Mutations in an antibody Fv directed at a KTSC domain-containing protein

The target was a KTSC domain-containing protein from Methanomicrobiales, or possibly one domain of it. The site was a largely helical surface with adjoining loops, carrying aromatic, small polar and charged side chains.

Target sequence: MNMVWDRHVSNGIRELGYDVETHTLAVVFPGKKTVLHAPVPYELYASLFHSYNPERVYRETIKDKIPVVTAR

Starting Fv: VH: EVQLVQSGAEVKKPGSSVKVSCKASGGTFRNYAISWVRQAPGQGLEWMGAIDNKNGKTNYAQKFQGRVTITADESTSTAYMELSSLRSEDTAVYYCARGEGPFSGPEYWGQGTLVTVSS VL: NFMLTQPHSVSESPGKTVTISCTRSSGLIAFNFVQWYQQRPGSAPTTVIYENKERFSGVPDRFSGSIDSSSNSASLTISGLKTEDEADYYCQSVDFYKKIKIFGGGTKLTVL

Predicted starting complex, target first:
């Protein structure tokens, strides 16, 4: 897994990771909870990363809409 | 209160350059991005580019690449747009807008600066 | 670059509802934020909607934004039309690969 990480994401999401080859998004919430989703298109990851409210974008477009996956 | 105040109207000759300023107040200047948008008489809005004040990175529309330079001065809370090699087609009102980032969040707009290019 | 296509003009009576469309030519509108701006004659633009459906501060809830993935379009809906809503309306969207924004051509709303 070749994730690129951003650890300066705003409130509600602590960290984001994205693997461009597998289209896998990692979302790290406060309290060390990490959830993986795939397939996440790059543009959707970019929307999440750039959003004024990343947690809202995650809830509206990814959570319960794009399958949760396991690493490996 | 968020407020963006732009420099006054300018009349320029073809081939010259113009530099429009945009002083932003309200909040911390480094946390925001400043976009530049123009509108020729009777025409629609045209995005020119933006600067992300957090890191100084700029993005420009391809049409303006090589002619436009967007800069920011945190010490004065002022962004600048410089357009070179002016032509009559560059006659327009030039607006600045402040957003949370270059691609996101609510935007506040300046009053506009008329630039007239005539020979 | 992609294009955003809006109707050139729309009109409707006070108290009624109007919808202004914004269709994206390439790339998925659903994955790239849409903003809506209002411009009254002689004035600077103001933000109405950002990030598809979020209302700017002070914008009444009779203004709403939506996305239709099947037609690759966004819509601005204005209910309870008032004469003060007469303005030009622009959509704008993002290309996250090229790191640019593009405006639609604008729509003139007439309230009769």
């Amino acid at each position: 897994m070749n994730m690129v990480w951003d650890r300066h994401v705003s409130n509600g999401i602590r960290e984001l990771g994205y693997d461009v080859e597998t289209h896998t998004l990692a979302v790290v919430f406060p309290g060390k909870k990490t959830v993986l989703h795939a397939p996440v298109p790059y543009e959707l990851y970019a929307s999440l990363f750039h959003s004024y409210n990343p947690e809202r974008v995650y809830r509206e477009t990814i959570k319960d809409k794009i399958p949760v996956v396991t690493a490996r | 209160e968020v407020q963006l105040v732009q420099s006054g109207a300018e009349v320029k000759k073809p081939g010259s350059s113009v530099k429009v300023s945009c002083k932003a107040s309200g909040g911390t200047f480094r946390n925001y991005a400043i976009s530049w948008v123009r509108q020729a008489p009777g025409q629609g809005l045209e995005w020119m580019g933006a600067i992300d004040n957090k890191n100084g990175k700029t993005n420009y529309a391809q049409k303006f690449q090589g002619r436009v330079t967007i800069t920011a001065d945190e010490s004065t809370s002022t962004a600048y747009m410089e357009l070179s090699s002016l032509r009559s087609e560059d006659t327009a009102v030039y607006y600045c807008a402040r957003g949370e980032g270059p691609f996101s969040g609510p935007e506040y707009w300046g009053q506009g600066t008329l630039v007239t290019v005539s020979s | 670059n992609f294009m955003l296509t809006q109707p050139h003009s729309v009109s409707e009576s006070p108290g009624k509802t109007v919808t202004i469309s914004c269709t994206r030519s390439s790339g998925l509108i659903a994955f790239n934020f849409v903003q809506w701006y209002q411009q009254r004659p002689g004035s600077a633009p103001t933000t109405v909607i950002y990030e598809n459906k979020e209302r700017f501060s002070g914008v009444p809830d009779r203004f709403s934004g939506s996305i239709d993935s099947s037609s690759n379009s966004a819509s601005l809906t204005i209910s309870g039309l008032k004469t003060e809503d007469e303005a030009d309306y622009y959509c704008q969207s993002v290309d996250f690969y090229k790191k640019i924004k593009i405006f639609g051509g604008g729509t003139k709303l007439t309230v009769l």

Binder residues carry H: for the heavy chain or L: for the light chain, and target residues have no prefix. Numbering is sequential along each chain and follows no antibody scheme. All structures were predicted, and changes in binding were computed from those structures rather than measured.

In the starting model, the light-chain loops covered target residues from P41 to E60, while CDR-H3 met H50 and Y52. Each mutant was made from and compared with the parent sequence, meaning the best design up to that point.

L:F96→L, in CDR-L3, was predicted to be deleterious. The phenylalanine had rested against A46, S47 and H50 on a target helix, whereas the leucine mutant could not be placed reliably. Leucine is hydrophobic but has no flat ring, which suggested that hydrophobicity alone was insufficient here.

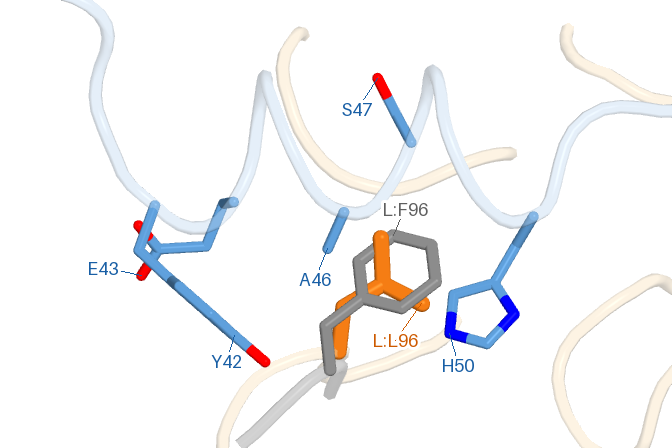
L:F96→L beside Y42, E43, A46, S47 and H50, with the old side chain gray, the new one orange and target residues blue. Only one of the repeated predictions is pictured each time, with dashes for its possible hydrogen bonds; a bond that most other predictions lack is treated as absent in the text.

L:E51→Y, in CDR-L2, was far inferior by the score. The glutamate had hydrogen-bonded to S51 and the backbone of Y52 and formed a salt bridge with R56. Tyrosine gave no dependable binding arrangement, plausibly because a bulky, uncharged ring could not replace a carboxylate in that polar network.

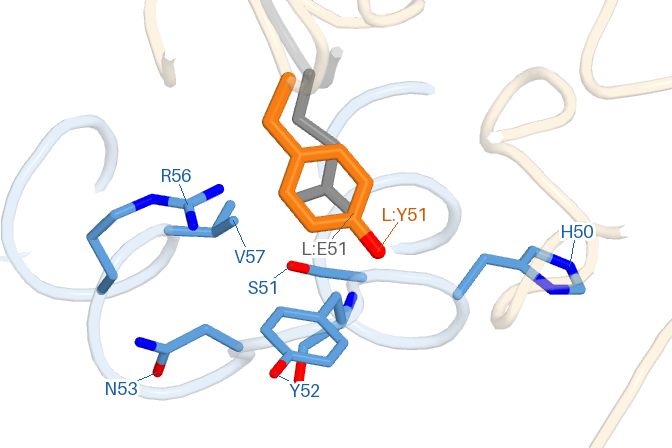
L:E51→Y laid onto the parent's pose, with H50, S51, Y52, N53, R56 and V57.

H:N55→S, in CDR-H2, was predicted to be neutral. Neither asparagine nor serine made sustained contact with the target, so shortening this polar side chain probably had little to act on. The parent sequence was retained.

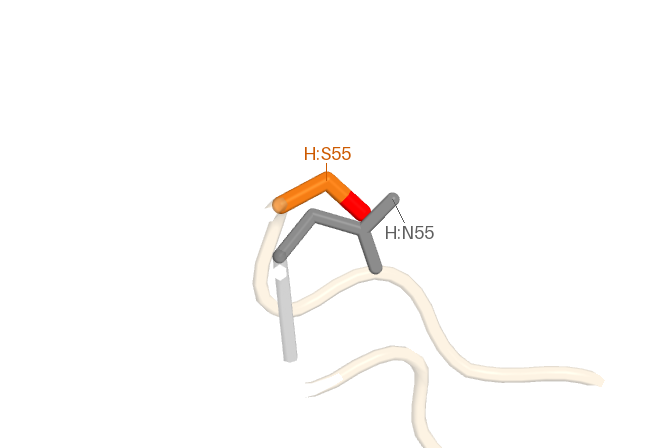
H:N55→S, with no target residue near enough to be drawn.

L:F96→N was predicted to diminish binding. A small polar amide replaced the ring that had covered A46, S47 and H50, and the modelled complex became uncertain. The ability to form hydrogen bonds apparently did not make up for the missing ring.

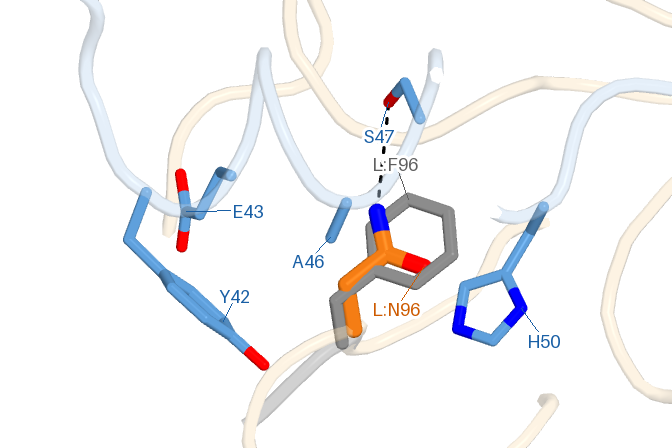
L:F96→N beside target Y42, E43, A46, S47 and H50.

H:S104→W, in CDR-H3, left the score about level. Serine had hydrogen-bonded to the backbone of H50, while tryptophan bonded to that histidine and lay against it. However, H:F103 lost contact with H50, H:P106 with Y52 and L:F33 with V57. These losses may have offset the added packing, and serine was kept.

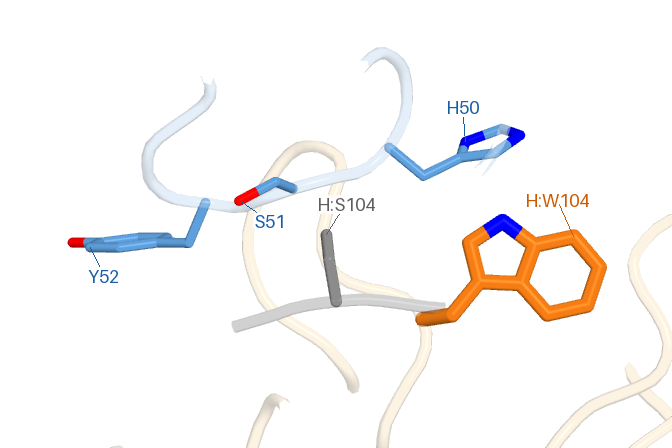
H:S104→W near target H50, S51 and Y52.

L:F96→T was predicted to be strongly deleterious. The phenylalanine's packing along the helix was removed, and no trustworthy pose emerged for the mutant. Threonine is short and branches next to the backbone, so it may have been especially poor at filling the space of a ring.

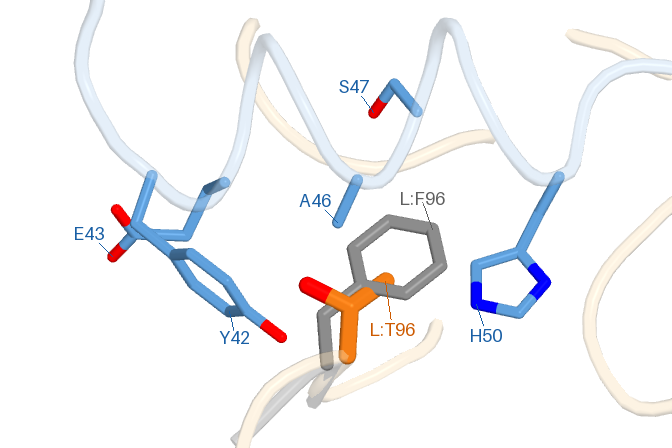
L:F96→T overlaid on the parent's pose, with Y42, E43, A46, S47 and H50.

H:E100→D, in CDR-H3, made little difference to predicted binding. Both acidic side chains lay against Y52, and the framework residue L:Y50 also met Y52 in the mutant. The contact seemed to tolerate a shorter side chain, but the mutation was not carried forward.

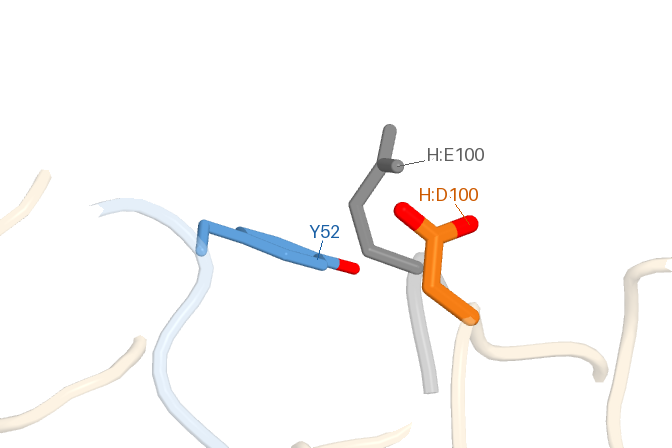
H:E100→D next to target Y52.

L:F96→H was predicted to be beneficial. Where phenylalanine had only packed against A46, S47 and H50, histidine contacted E43 and A46 and hydrogen-bonded to S47. Elsewhere, L:Y50 gained contact with Y52, and L:F33 lost contact with S51. Histidine probably suited the site by combining a flat aromatic ring with a polar partner for the serine, a pairing that leucine, asparagine and threonine all lacked. This mutant became the parent sequence.

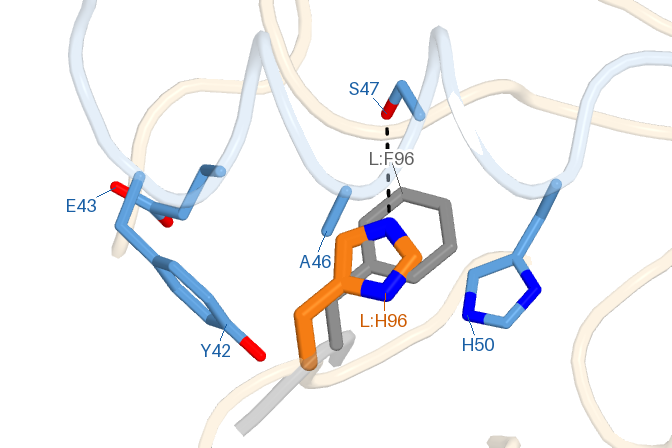
L:F96→H beside target Y42, E43, A46, S47 and H50.

H:G101→K, in CDR-H3, was predicted to boost binding. Glycine had made no lasting target contact, but lysine reached H50 and Y52. Its long hydrocarbon stem can lie along aromatic rings, and that added packing may have outweighed the loss of the hydrogen bond from H:S104 to the H50 backbone. The mutation joined L:F96→H in the parent sequence.

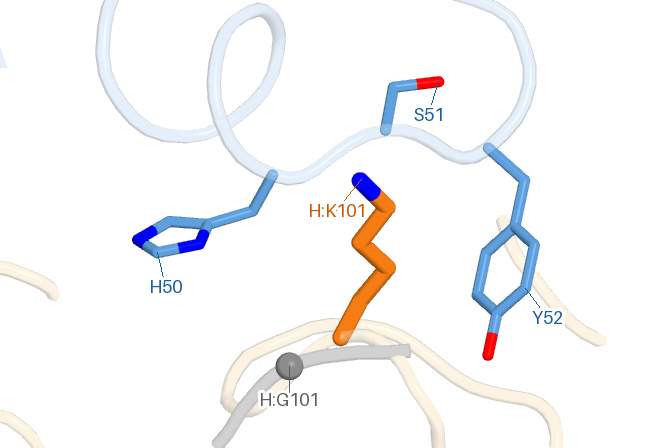
H:G101→K near target H50, S51 and Y52.

H:P106→F was neutral by the score. Proline had leaned on Y52, whereas phenylalanine did not consistently reach the target. Meanwhile H:K101 gained contact with S51, H:E107 hydrogen-bonded to Y52 and L:E51 settled against Y52. The contacts appeared to be redistributed without net benefit, so proline stayed.

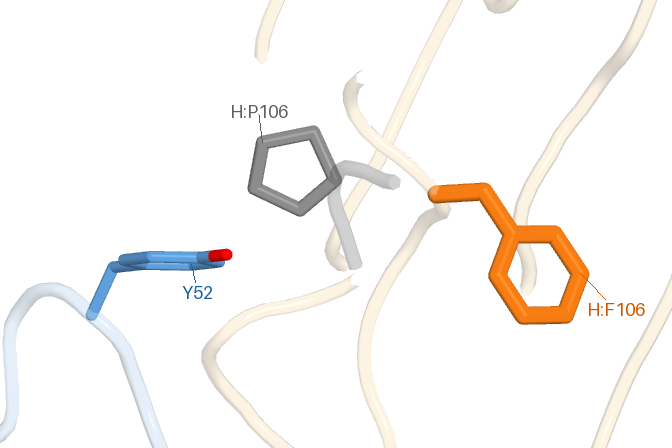
H:P106→F shown with target Y52.

For L:F31→Y, in CDR-L1, predicted binding was essentially unchanged. Either ring lay across P41, E43 and L44, and the binder's backbone kept its hydrogen bond to S47. The added hydroxyl found no new partner, and the parent sequence stood.

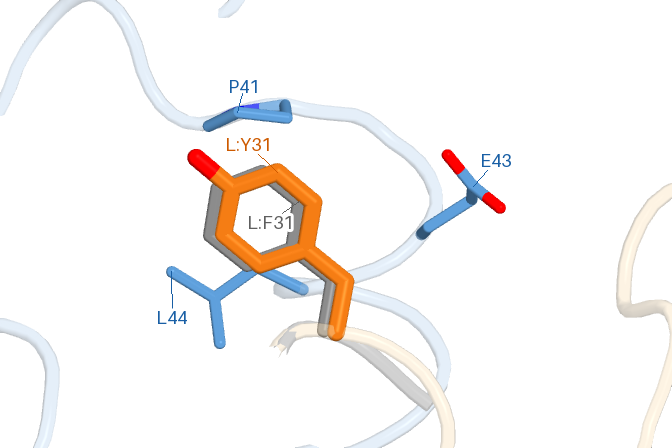
L:F31→Y beside target P41, E43 and L44.

H:G105→A, in CDR-H3, was superior by the score. Glycine had only grazed Y52, while alanine hydrogen-bonded to it through the binder's backbone. H:K101 also gained a salt bridge with D6, a hydrogen bond to the F49 backbone and packing against F49. Because alanine allows fewer backbone conformations than glycine, it may have held the loop in a shape that positioned the lysine better. The mutation was added to the parent sequence.

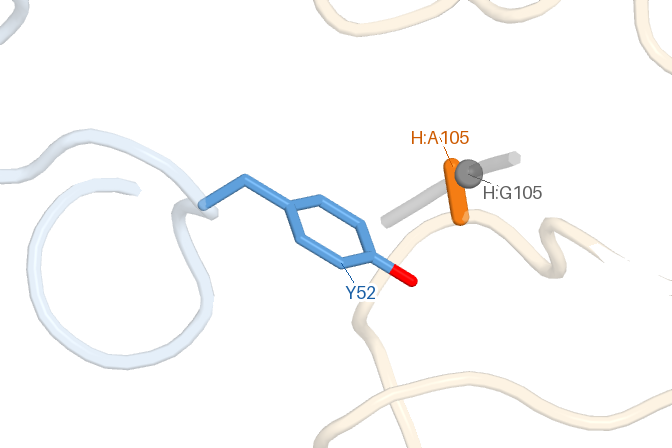
H:G105→A next to target Y52.

H:E100→W was predicted to be neutral. In this parent, the glutamate lay against Y52 and bonded to it through its own backbone, and tryptophan did the same. Together with the aspartate mutant, this suggested that neither size nor charge mattered much here. Glutamate was retained.

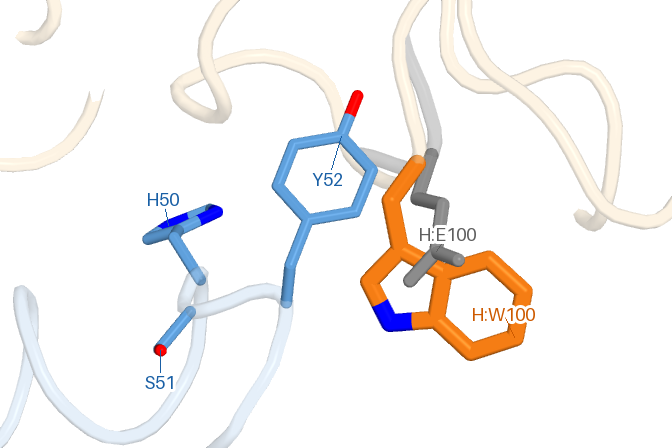
H:E100→W near target H50, S51 and Y52.

L:Y97→T, in CDR-L3, scored about the same as the parent sequence. Tyrosine had covered Y42 and E43, whereas threonine merely brushed Y42, and the neighbouring L:H96 gained contact with H50. Either the tyrosine ring contributed little or its neighbour compensated. The mutation was not kept.

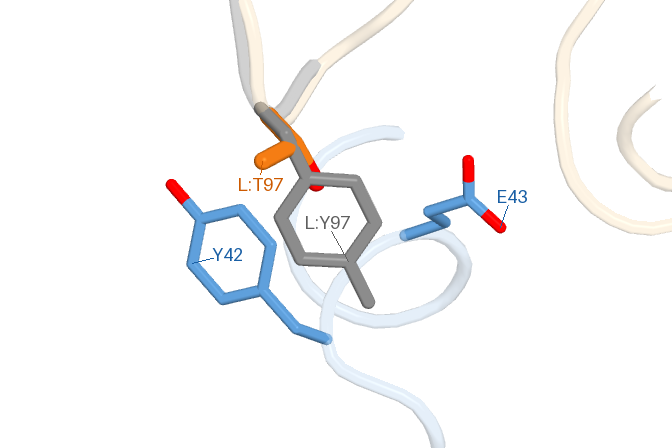
L:Y97→T beside target Y42 and E43.

L:E51→V was predicted to diminish binding sharply. Valine's side chain could supply neither the hydrogen bonds to S51 and the Y52 backbone nor the salt bridge with R56, and the mutant's placement was unreliable. Since a small hydrophobic residue and a large aromatic one both fared badly, loss of the carboxylate was the likely common cause.

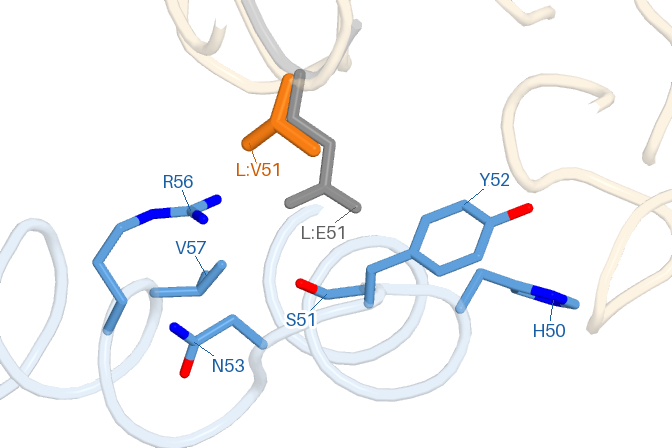
L:E51→V superimposed on the parent's pose, with H50, S51, Y52, N53, R56 and V57.

L:Y97→V had no appreciable effect on the score. Valine kept the tyrosine's contact with E43 but not with Y42. L:H96 gained packing against E43, S47 and H50, while L:N32 lost its hydrogen bond to E43. As with threonine, the interface seemed to adjust around a smaller residue, and tyrosine remained.

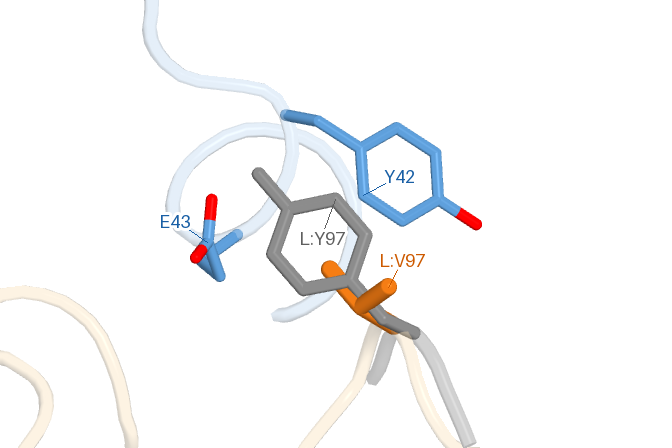
L:Y97→V beside target Y42 and E43.

H:P102→E, in CDR-H3, was predicted to be neutral. Proline and glutamate each made only glancing contact with H50, suggesting that this side chain contributed little to the interface. The parent sequence was unchanged.

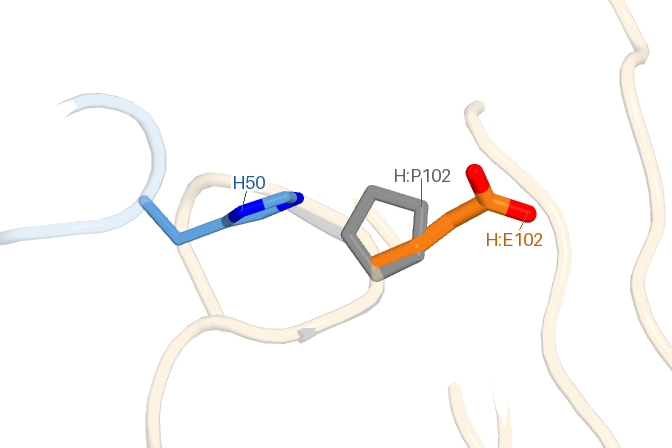
H:P102→E shown with target H50.

The best design overall carried L:F96→H, H:G101→K and H:G105→A. It was far superior to the start by the score, and its interface was predicted with confidence.

Final Fv: VH: EVQLVQSGAEVKKPGSSVKVSCKASGGTFRNYAISWVRQAPGQGLEWMGAIDNKNGKTNYAQKFQGRVTITADESTSTAYMELSSLRSEDTAVYYCARGEKPFSAPEYWGQGTLVTVSS VL: NFMLTQPHSVSESPGKTVTISCTRSSGLIAFNFVQWYQQRPGSAPTTVIYENKERFSGVPDRFSGSIDSSSNSASLTISGLKTEDEADYYCQSVDHYKKIKIFGGGTKLTVL

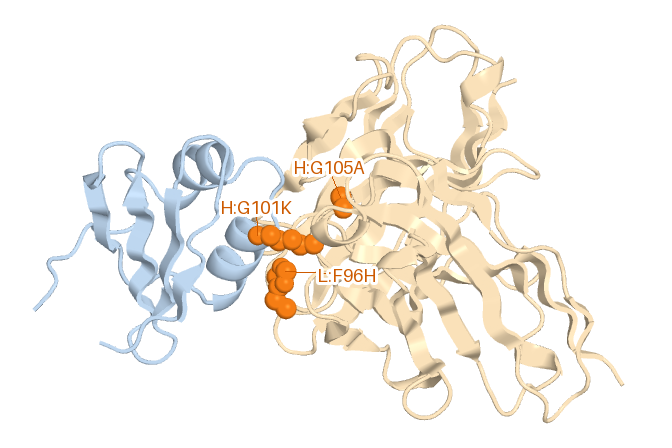
The whole final complex, with the target pale blue, the binder pale orange and side chains that differ from the start as orange spheres.

On the light chain, the predictions favored glutamate at L:51, where it engaged S51, the Y52 backbone and R56. At L:96 they favored a flat ring against the helix, preferably histidine with its hydrogen bond to S47. Either phenylalanine or tyrosine served at L:31, over P41 and E43. Further modelled contacts came from L:F33 against S47 and V57, L:Y50 and L:F56 against Y52, and the salt bridges of L:K53 with E60 and L:E54 with R56, although none of these positions was varied.

In CDR-H3, the predictions favored lysine at H:101, long enough to lie along F49 and H50 and bring a positive charge to D6. They also favored alanine over glycine at H:105, where the backbone bonded to Y52. The substitutions tried at H:55, H:100, H:102, H:104, H:106 and L:97 made little predicted difference, even when they added a large aromatic ring. The changes to avoid, by these predictions, were removing the carboxylate at L:51 and replacing the ring at L:96 with a non-aromatic side chain, especially threonine.